The target is single-stranded DNA-binding protein.

Target sequence: MLFTGRLTANAEVKAVKGNKQVINFTVAINQKWKNKDGEKKEKTAFVDCAYWRNSGIAEYLVKGAVVEISGWMEAQGYESKKDGIRARLICTCDTIKLFSLVTKTTDPADSKEKKPVTEGADKDDDDLPF

Starting minibinder sequence: DRRDELMRRYRRLSAKYFTAETYQRMAELEGEEIARLAAAAFARMRRDPEYPDLMDEMYDAFSQ

Predicted starting complex, target first:
Amino acid sequence: MLFTGRLTANAEVKAVKGNKQVINFTVAINQKWKNKDGEKKEKTAFVDCAYWRNSGIAEYLVKGAVVEISGWMEAQGYESKKDGIRARLICTCDTIKLFSLVTKTTDPADSKEKKPVTEGADKDDDDLPF
Amino acid sequence: DRRDELMRRYRRLSAKYFTAETYQRMAELEGEEIARLAAAAFARMRRDPEYPDLMDEMYDAFSQ
Repeated sequence: MLFTGRLTANAEVKAVKGNKQVINFTVAINQKWKNKDGEKKEKTAFVDCAYWRNSGIAEYLVKGAVVEISGWMEAQGYESKKDGIRARLICTCDTIKLFSLVTKTTDPADSKEKKPVTEGADKDDDDLPF
Repeated sequence: DRRDELMRRYRRLSAKYFTAETYQRMAELEGEEIARLAAAAFARMRRDPEYPDLMDEMYDAFSQ
């Protein structure tokens, strides 16, 4: 499953025994459209992501970062008090492609010159710049 | 600010069901098995009394 969205907060890195780590973050997928009356409508889906690779990408996974993610996706329904049934999405990430290179070391208005960074399984390397 | 507070609340709620032990067990597994454990933890989390209100607030805050 492949999707694109924005991080709702900075990713968390949790150390696990055996020199392993998990990078946890939530991605918001926004869909916008206009109805027949010209009113703007918007829906948001949340995807809870886990990335189990030892990677330095976590420092680039900041609030508002735009990412493309591939991985194993599952959905669970819950009852909203406001809008009936909604779905919560869960993704065990295989690859992460970062389109926003904002770090917390500089003014957010001044983006870094770094290229998009892709981290994941080497067998799926079609996300190179070319 | 409101999005930040909501995410902090979400992470506190999540920590009740995704404990250090949960992550340690996941680290001993492979892809699909990790996903199954995560799904089971989310199923318990969604039954928390705070979950419906928190998710409604998050939906509203991130749809603006």

All structures, and the effects of all mutations, were predicted by computation rather than measured.

## Round 1: Asp4 to Gln and Met58 to Thr

Mutating the binder's Asp4 to Gln and Met58 to Thr greatly decreased its predicted affinity. Asp4, in helix 1, had formed a salt bridge with target Lys63, and Met58, in helix 4, had packed against target Phe46. The variant could not be placed reliably on the target. Losing the charge, shortening the hydrophobic side chain, or both may have been responsible.

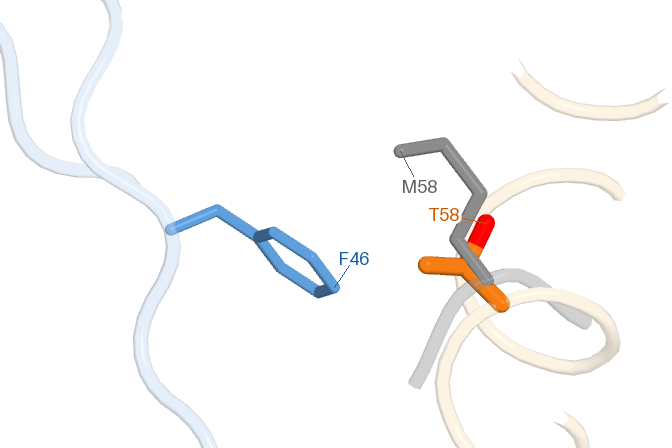
Met58 to Thr near target Phe46, overlaid on the earlier design's pose, with the old side chain gray, the new one orange and target residues blue. Here and below, any dashes link polar atoms that lie close in one sampled model; only those that persist from model to model count as bonds in the text.

## Round 2: Gln24 to Tyr

Changing Gln24 to Tyr, in binder helix 2, weakened predicted binding. The glutamine had rested against target Lys17 and hydrogen-bonded to its backbone. The variant's position was uncertain, but a bulky, rigid ring would probably struggle to reproduce a bond made by a flexible amide.

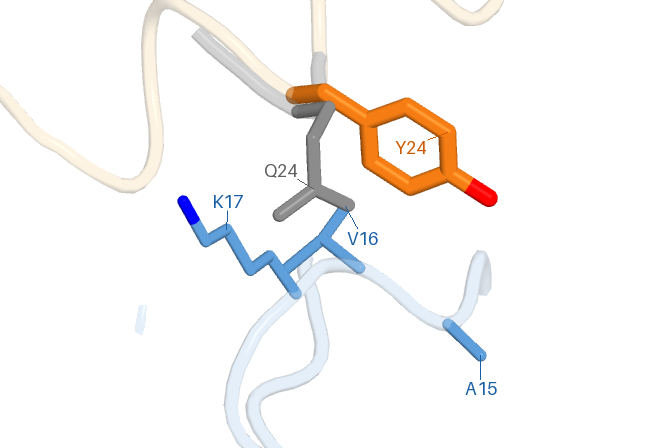
Gln24 to Tyr with target Ala15, Val16 and Lys17.

## Round 3: Phe62 to Ala

Mutating Phe62 to Ala, in binder helix 4, severely destabilized the modelled complex. Phe62 had packed against target Thr8 and Phe46, while its backbone hydrogen-bonded to target Asn30 and Thr44. No dependable binding geometry emerged. Since alanine retains the backbone groups, the missing ring was the likely cause.

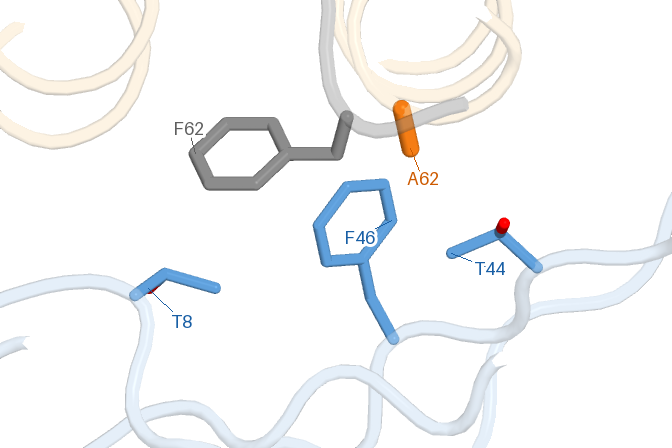
Phe62 to Ala with target Thr8, Thr44 and Phe46.

## Round 4: Asp4 to Gln and Arg11 to Lys

Pairing Asp4 to Gln with Arg11 to Lys, both in binder helix 1, seemed to hurt predicted binding badly. Arg11 had packed against target Glu12, formed a salt bridge with it and hydrogen-bonded to the backbone of target Asn10. Lysine keeps the charge but offers less extensive hydrogen bonding. However, the variant's placement was unresolved, and Gln4 also removed the charge facing target Lys63, so neither mutation could be singled out.

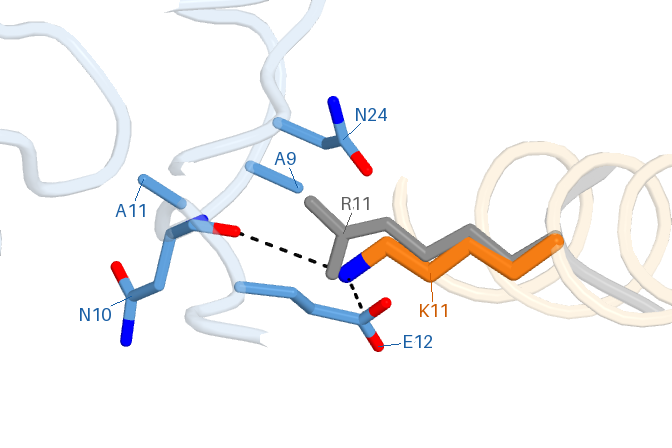
Arg11 to Lys with target Asn10, Glu12 and neighboring residues.

## Round 5: Asp4 to Ser and Phe42 to Ala

The variant carrying Asp4 to Ser and Phe42 to Ala was predicted to engage the target about as strongly as the best design so far, and was not kept. Ser4 replaced the salt bridge to target Lys63 with a hydrogen bond. In helix 3, Phe42 had packed against target Asp48 and Ile90, whereas Ala42 touched target Arg88. Binder Gln24 also gained contact with target Val16. Both original side chains appeared dispensable, although opposing effects could have cancelled.

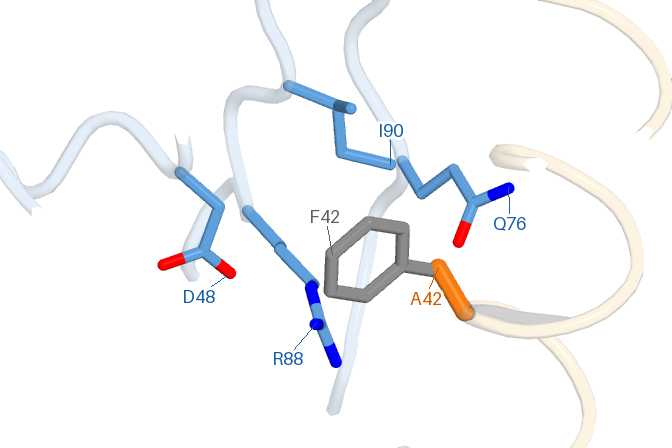
Phe42 to Ala with target Asp48, Gln76, Arg88 and Ile90.

## Round 6: Phe42 to Leu and Asp60 to Asn

Together, Phe42 to Leu and Asp60 to Asn made the binder's predicted binding worse. Leucine changed the shape of the side chain facing target Asp48 and Ile90, while asparagine removed the helix 4 charge that had paired with target Lys82. With no trustworthy model of the complex, the two effects could not be separated.

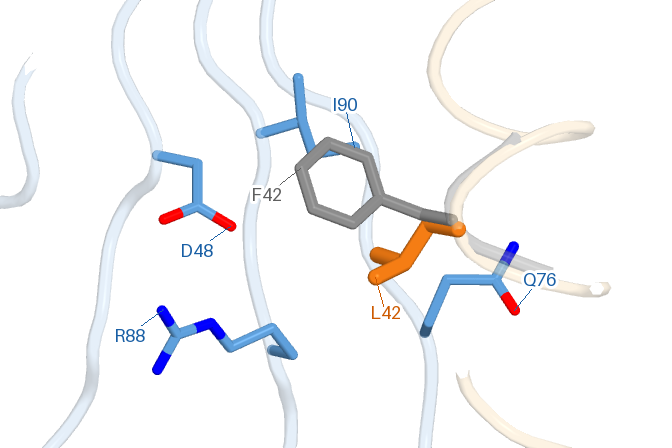
Phe42 to Leu with target Asp48, Gln76, Arg88 and Ile90.

## Round 7: Asp4 to Tyr

Within the binder, changing Asp4 to Tyr decreased predicted affinity. Tyrosine could not preserve the salt bridge with target Lys63, and the variant had no well-defined placement. Because serine had been tolerated here in round 5, albeit alongside another mutation, the ring's bulk may have mattered as well as the lost charge.

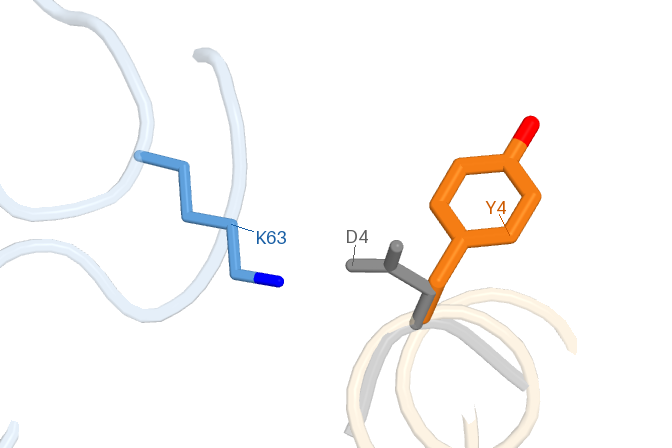
Asp4 to Tyr near target Lys63, overlaid on the earlier design's pose.

## Round 8: Tyr23 to Ile

Mutating Tyr23 to Ile, in binder helix 2, left predicted binding about as it was, and tyrosine was retained. Tyr23 had hydrogen-bonded to target Lys14 and Asn24 and packed against both, as well as Val22 and Trp52. Isoleucine kept only the packing with Lys14 and Trp52, while binder Tyr59 gained a hydrogen bond to the backbone of target Thr44. Hydrophobic contact may therefore have been the main requirement at position 23.

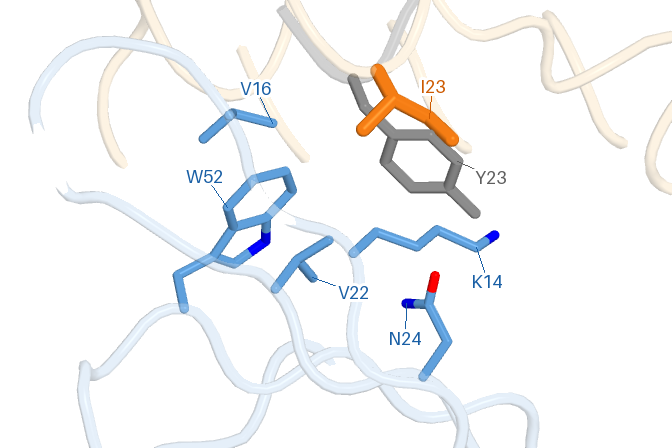
Tyr23 to Ile with target Lys14, Val16, Val22, Asn24 and Trp52.

## Round 9: Ala35 to Arg and Tyr51 to Arg

Introducing Ala35 to Arg and Tyr51 to Arg strongly destabilized the predicted complex. Ala35, in binder helix 3, had lain against target Trp72, and Tyr51, in helix 4, against target Tyr78. How the variant would sit was unclear. Either long, charged side chain could have disrupted packing against these aromatic residues.

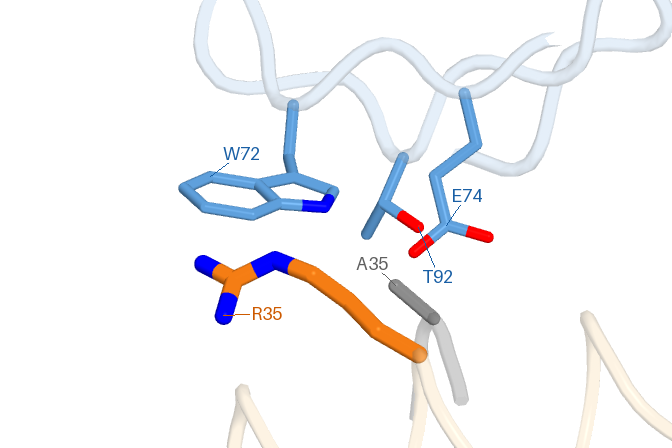
Ala35 to Arg near target Trp72, Glu74 and Thr92, overlaid on the earlier design's pose.

## Round 10: Asp53 to Glu

Changing Asp53 to Glu, in binder helix 4, seemed to do little to predicted binding and was not carried forward. The longer acid preserved the salt bridge with target Lys81 but no longer packed against it, and binder Gln24 lost its hydrogen bond to the backbone of target Lys17. The flexible Lys81 could apparently reach either acid.

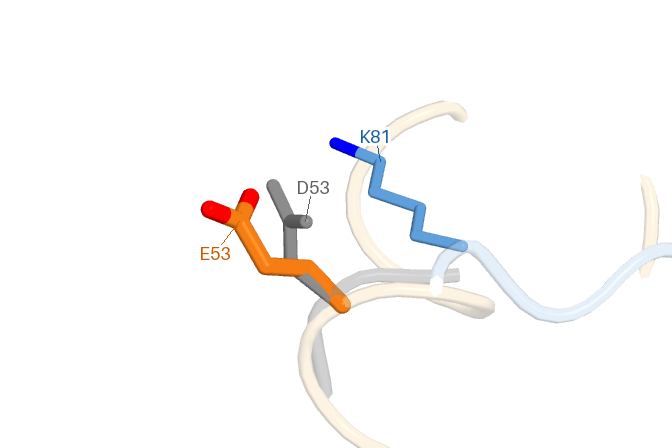
Asp53 to Glu with target Lys81.

## Round 11: Tyr59 to Val

The Tyr59 to Val variant was predicted to engage the target more strongly than the best design so far, and replaced it. In binder helix 4, tyrosine had packed against target Thr44 and Arg86. Valine kept the Arg86 contact and exchanged Thr44 for Phe46. A compact aliphatic side chain may have fitted better against this aromatic ring, which binder Met55, Met58 and Phe62 also touched.

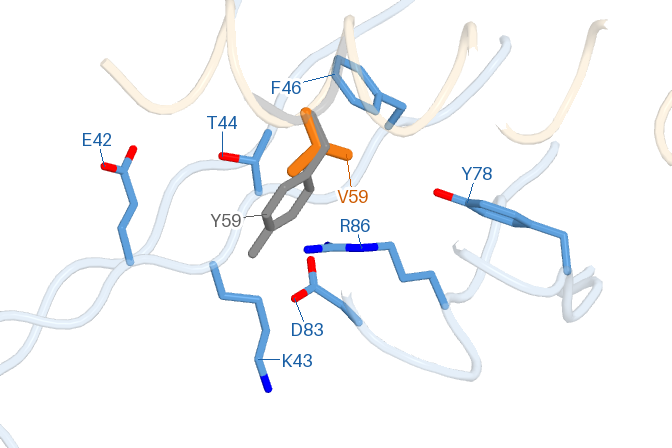
Tyr59 to Val with target Thr44, Phe46, Arg86 and nearby residues.

## Round 12: Tyr10 to Arg

Mutating Tyr10 to Arg, in binder helix 1, made predicted binding much worse. Tyr10 had packed against target Asp48 and hydrogen-bonded to both Asp48 and Arg88. The variant could not be positioned with confidence. A tyrosine hydroxyl can donate a hydrogen bond to the acid and accept one from the base, a dual role that an arginine side chain cannot fill.

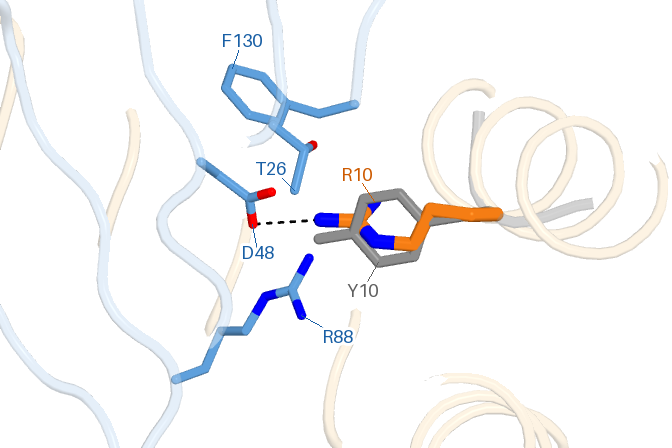
Tyr10 to Arg with target Thr26, Asp48, Arg88 and Phe130.

## Round 13: Arg11 to His

Changing the binder's Arg11 to His sharply decreased predicted affinity and left the binding geometry undetermined. Histidine is shorter and mostly uncharged at neutral pH, so it probably could not maintain both the salt bridge to target Glu12 and the hydrogen bond to the backbone of target Asn10. Unlike round 4, this round isolated the importance of Arg11.

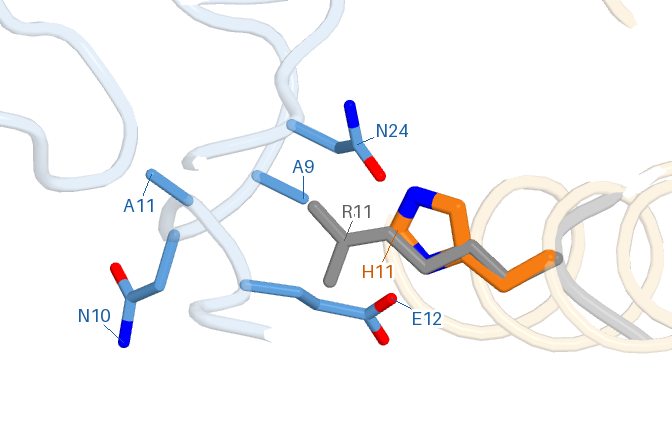
Arg11 to His with target Asn10, Glu12 and neighboring residues.

## Round 14: Arg11 to Asp and Ile34 to Leu

Combining Arg11 to Asp with Ile34 to Leu greatly weakened predicted binding, and no reliable arrangement was obtained. Aspartate put a negative charge at the position that had paired with target Glu12. Ile34, in binder helix 3, had only grazed target Trp52. Given round 13, the loss of Arg11 was the likelier cause, although Leu34 was not tested alone.

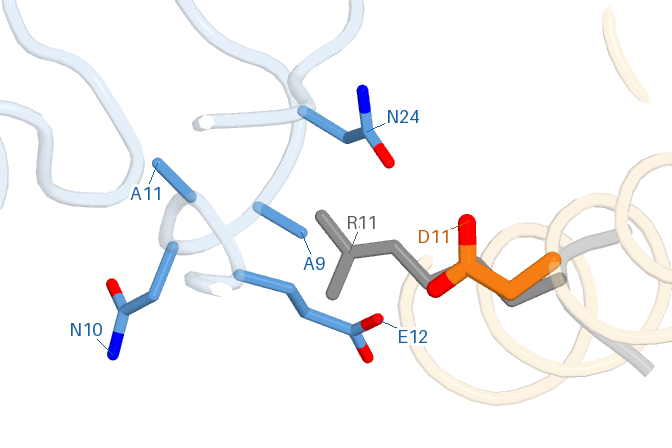
Arg11 to Asp with target Asn10, Glu12 and neighboring residues.

## Round 15: Phe42 to Ser

Mutating Phe42 to Ser substantially stabilized the modelled complex, and the variant became the best design so far. Phenylalanine had packed against target Asp48 and Ile90. Serine kept the Ile90 contact and hydrogen-bonded to target Gln76 and Arg88. Elsewhere, binder Arg46 gained packing with those same two residues, and binder Asp56 formed a salt bridge with target Arg86. Binder Pro52 lost contact with target Lys81, and Asp56 lost its bond to that residue's backbone.

This largely polar site seemed to favor a small hydrogen-bonding side chain. Neither alanine nor leucine offers a hydroxyl, and neither had brought a predicted gain, though both were tested with other mutations.

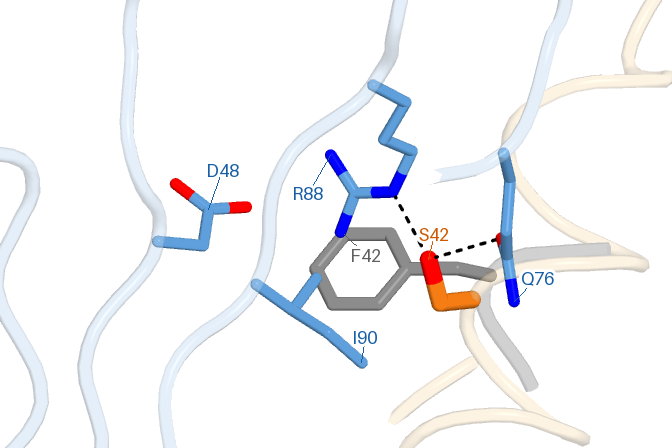
Phe42 to Ser with target Asp48, Gln76, Arg88 and Ile90.

## Round 16: Glu28 to Asp and Ser63 to Lys

Together, Glu28 to Asp and Ser63 to Lys seemed to help predicted binding, and both were carried forward. Glu28, in binder helix 2, had made no consistent target contact, whereas Asp28 packed against target Lys17 and formed a salt bridge with it. In the binder's terminal loop, Ser63 had hydrogen-bonded to the side chain and backbone of target Thr44, and its replacement instead lay against target Glu42.

Binder Gln24, Ala27 and Arg46 lost packing with target Lys17, Trp52 and Gln76, respectively. Better charge complementarity may have outweighed these losses, but neither mutation could be credited alone.

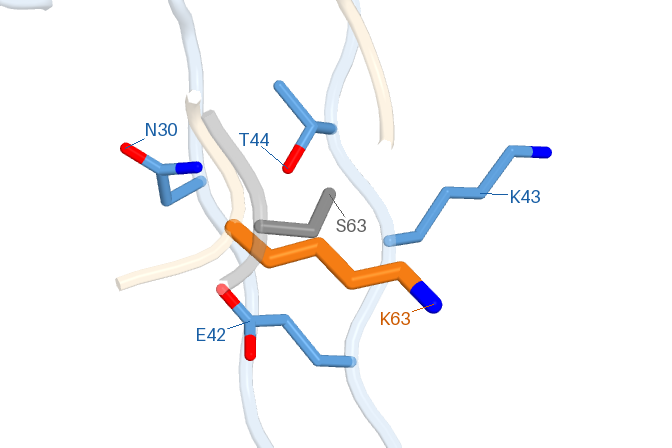
Ser63 to Lys with target Asn30, Glu42, Lys43 and Thr44.

## Round 17: Tyr10 to Leu

The Tyr10 to Leu variant was predicted to engage the target far less strongly than the best design so far, and lacked a credible placement. Leucine is hydrophobic but cannot make the tyrosine's hydrogen bonds to target Asp48 and Arg88. Together with round 12, this suggested that the site needed a hydroxyl held in position by the ring.

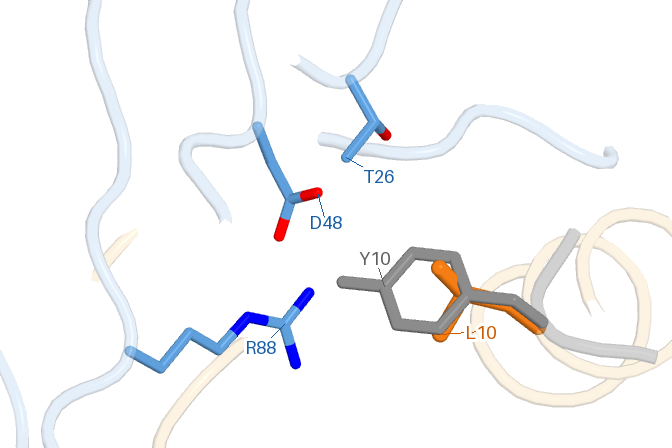
Tyr10 to Leu with target Thr26, Asp48 and Arg88.

## Round 18: Asp4 to Glu and Val59 to Ile

Pairing Asp4 to Glu with Val59 to Ile made no appreciable difference to predicted binding, and neither was adopted. Glu4 preserved the salt bridge with target Lys63, and Ile59 packed against target Phe46 and Arg86 as valine had. Both sites appeared to accept an extra carbon when the chemistry was conserved.

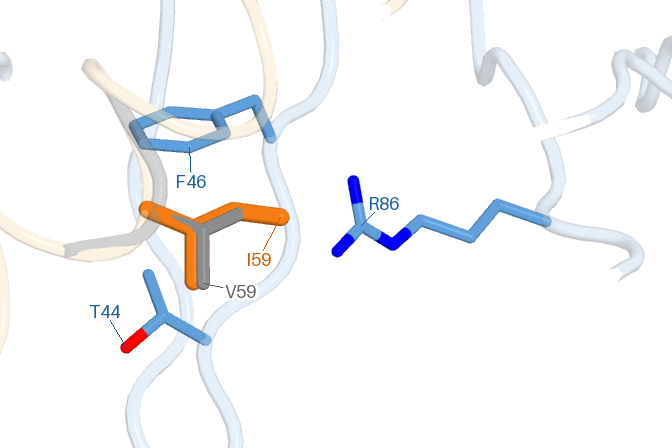
Val59 to Ile with target Thr44, Phe46 and Arg86.

## Final design and target preferences

The best design overall came from round 16 and carried Glu28 to Asp, Phe42 to Ser, Tyr59 to Val and Ser63 to Lys. Its interface was modelled with confidence, and its predicted binding was far better than that of the starting design.

Final sequence: DRRDELMRRYRRLSAKYFTAETYQRMADLEGEEIARLAAAASARMRRDPEYPDLMDEMVDAFKQ

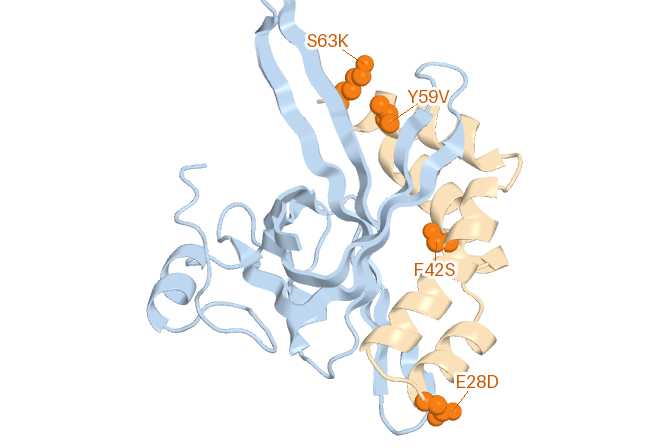
The final complex, with the target pale blue, the binder pale orange and side chains that differ from the start shown as orange spheres.

The predictions favored retaining three binder residues in particular: Tyr10 bridging target Asp48 and Arg88, Arg11 engaging target Glu12 and the Asn10 backbone, and Phe62 covering target Thr8 and Phe46. They also favored serine at binder position 42, bonding to target Gln76 and Arg88, and a branched aliphatic residue at position 59, against target Phe46 and Arg86.

Around these positions, the modelled interface used hydrophobic packing from binder Tyr23, Met26 and Ile34 onto target Trp52, and from binder Tyr51 and Met55 onto target Tyr78. Acids at binder positions 4, 28, 53 and 56 complemented target Lys63, Lys17, Lys81 and Arg86, respectively, although their individual contributions were not established.

The predictions argued against replacing Tyr10 or Arg11, truncating Phe62, or placing tyrosine at binder positions 4 or 24. They also disfavored introducing arginine at both 35 and 51, where the binder had packed against aromatic target residues.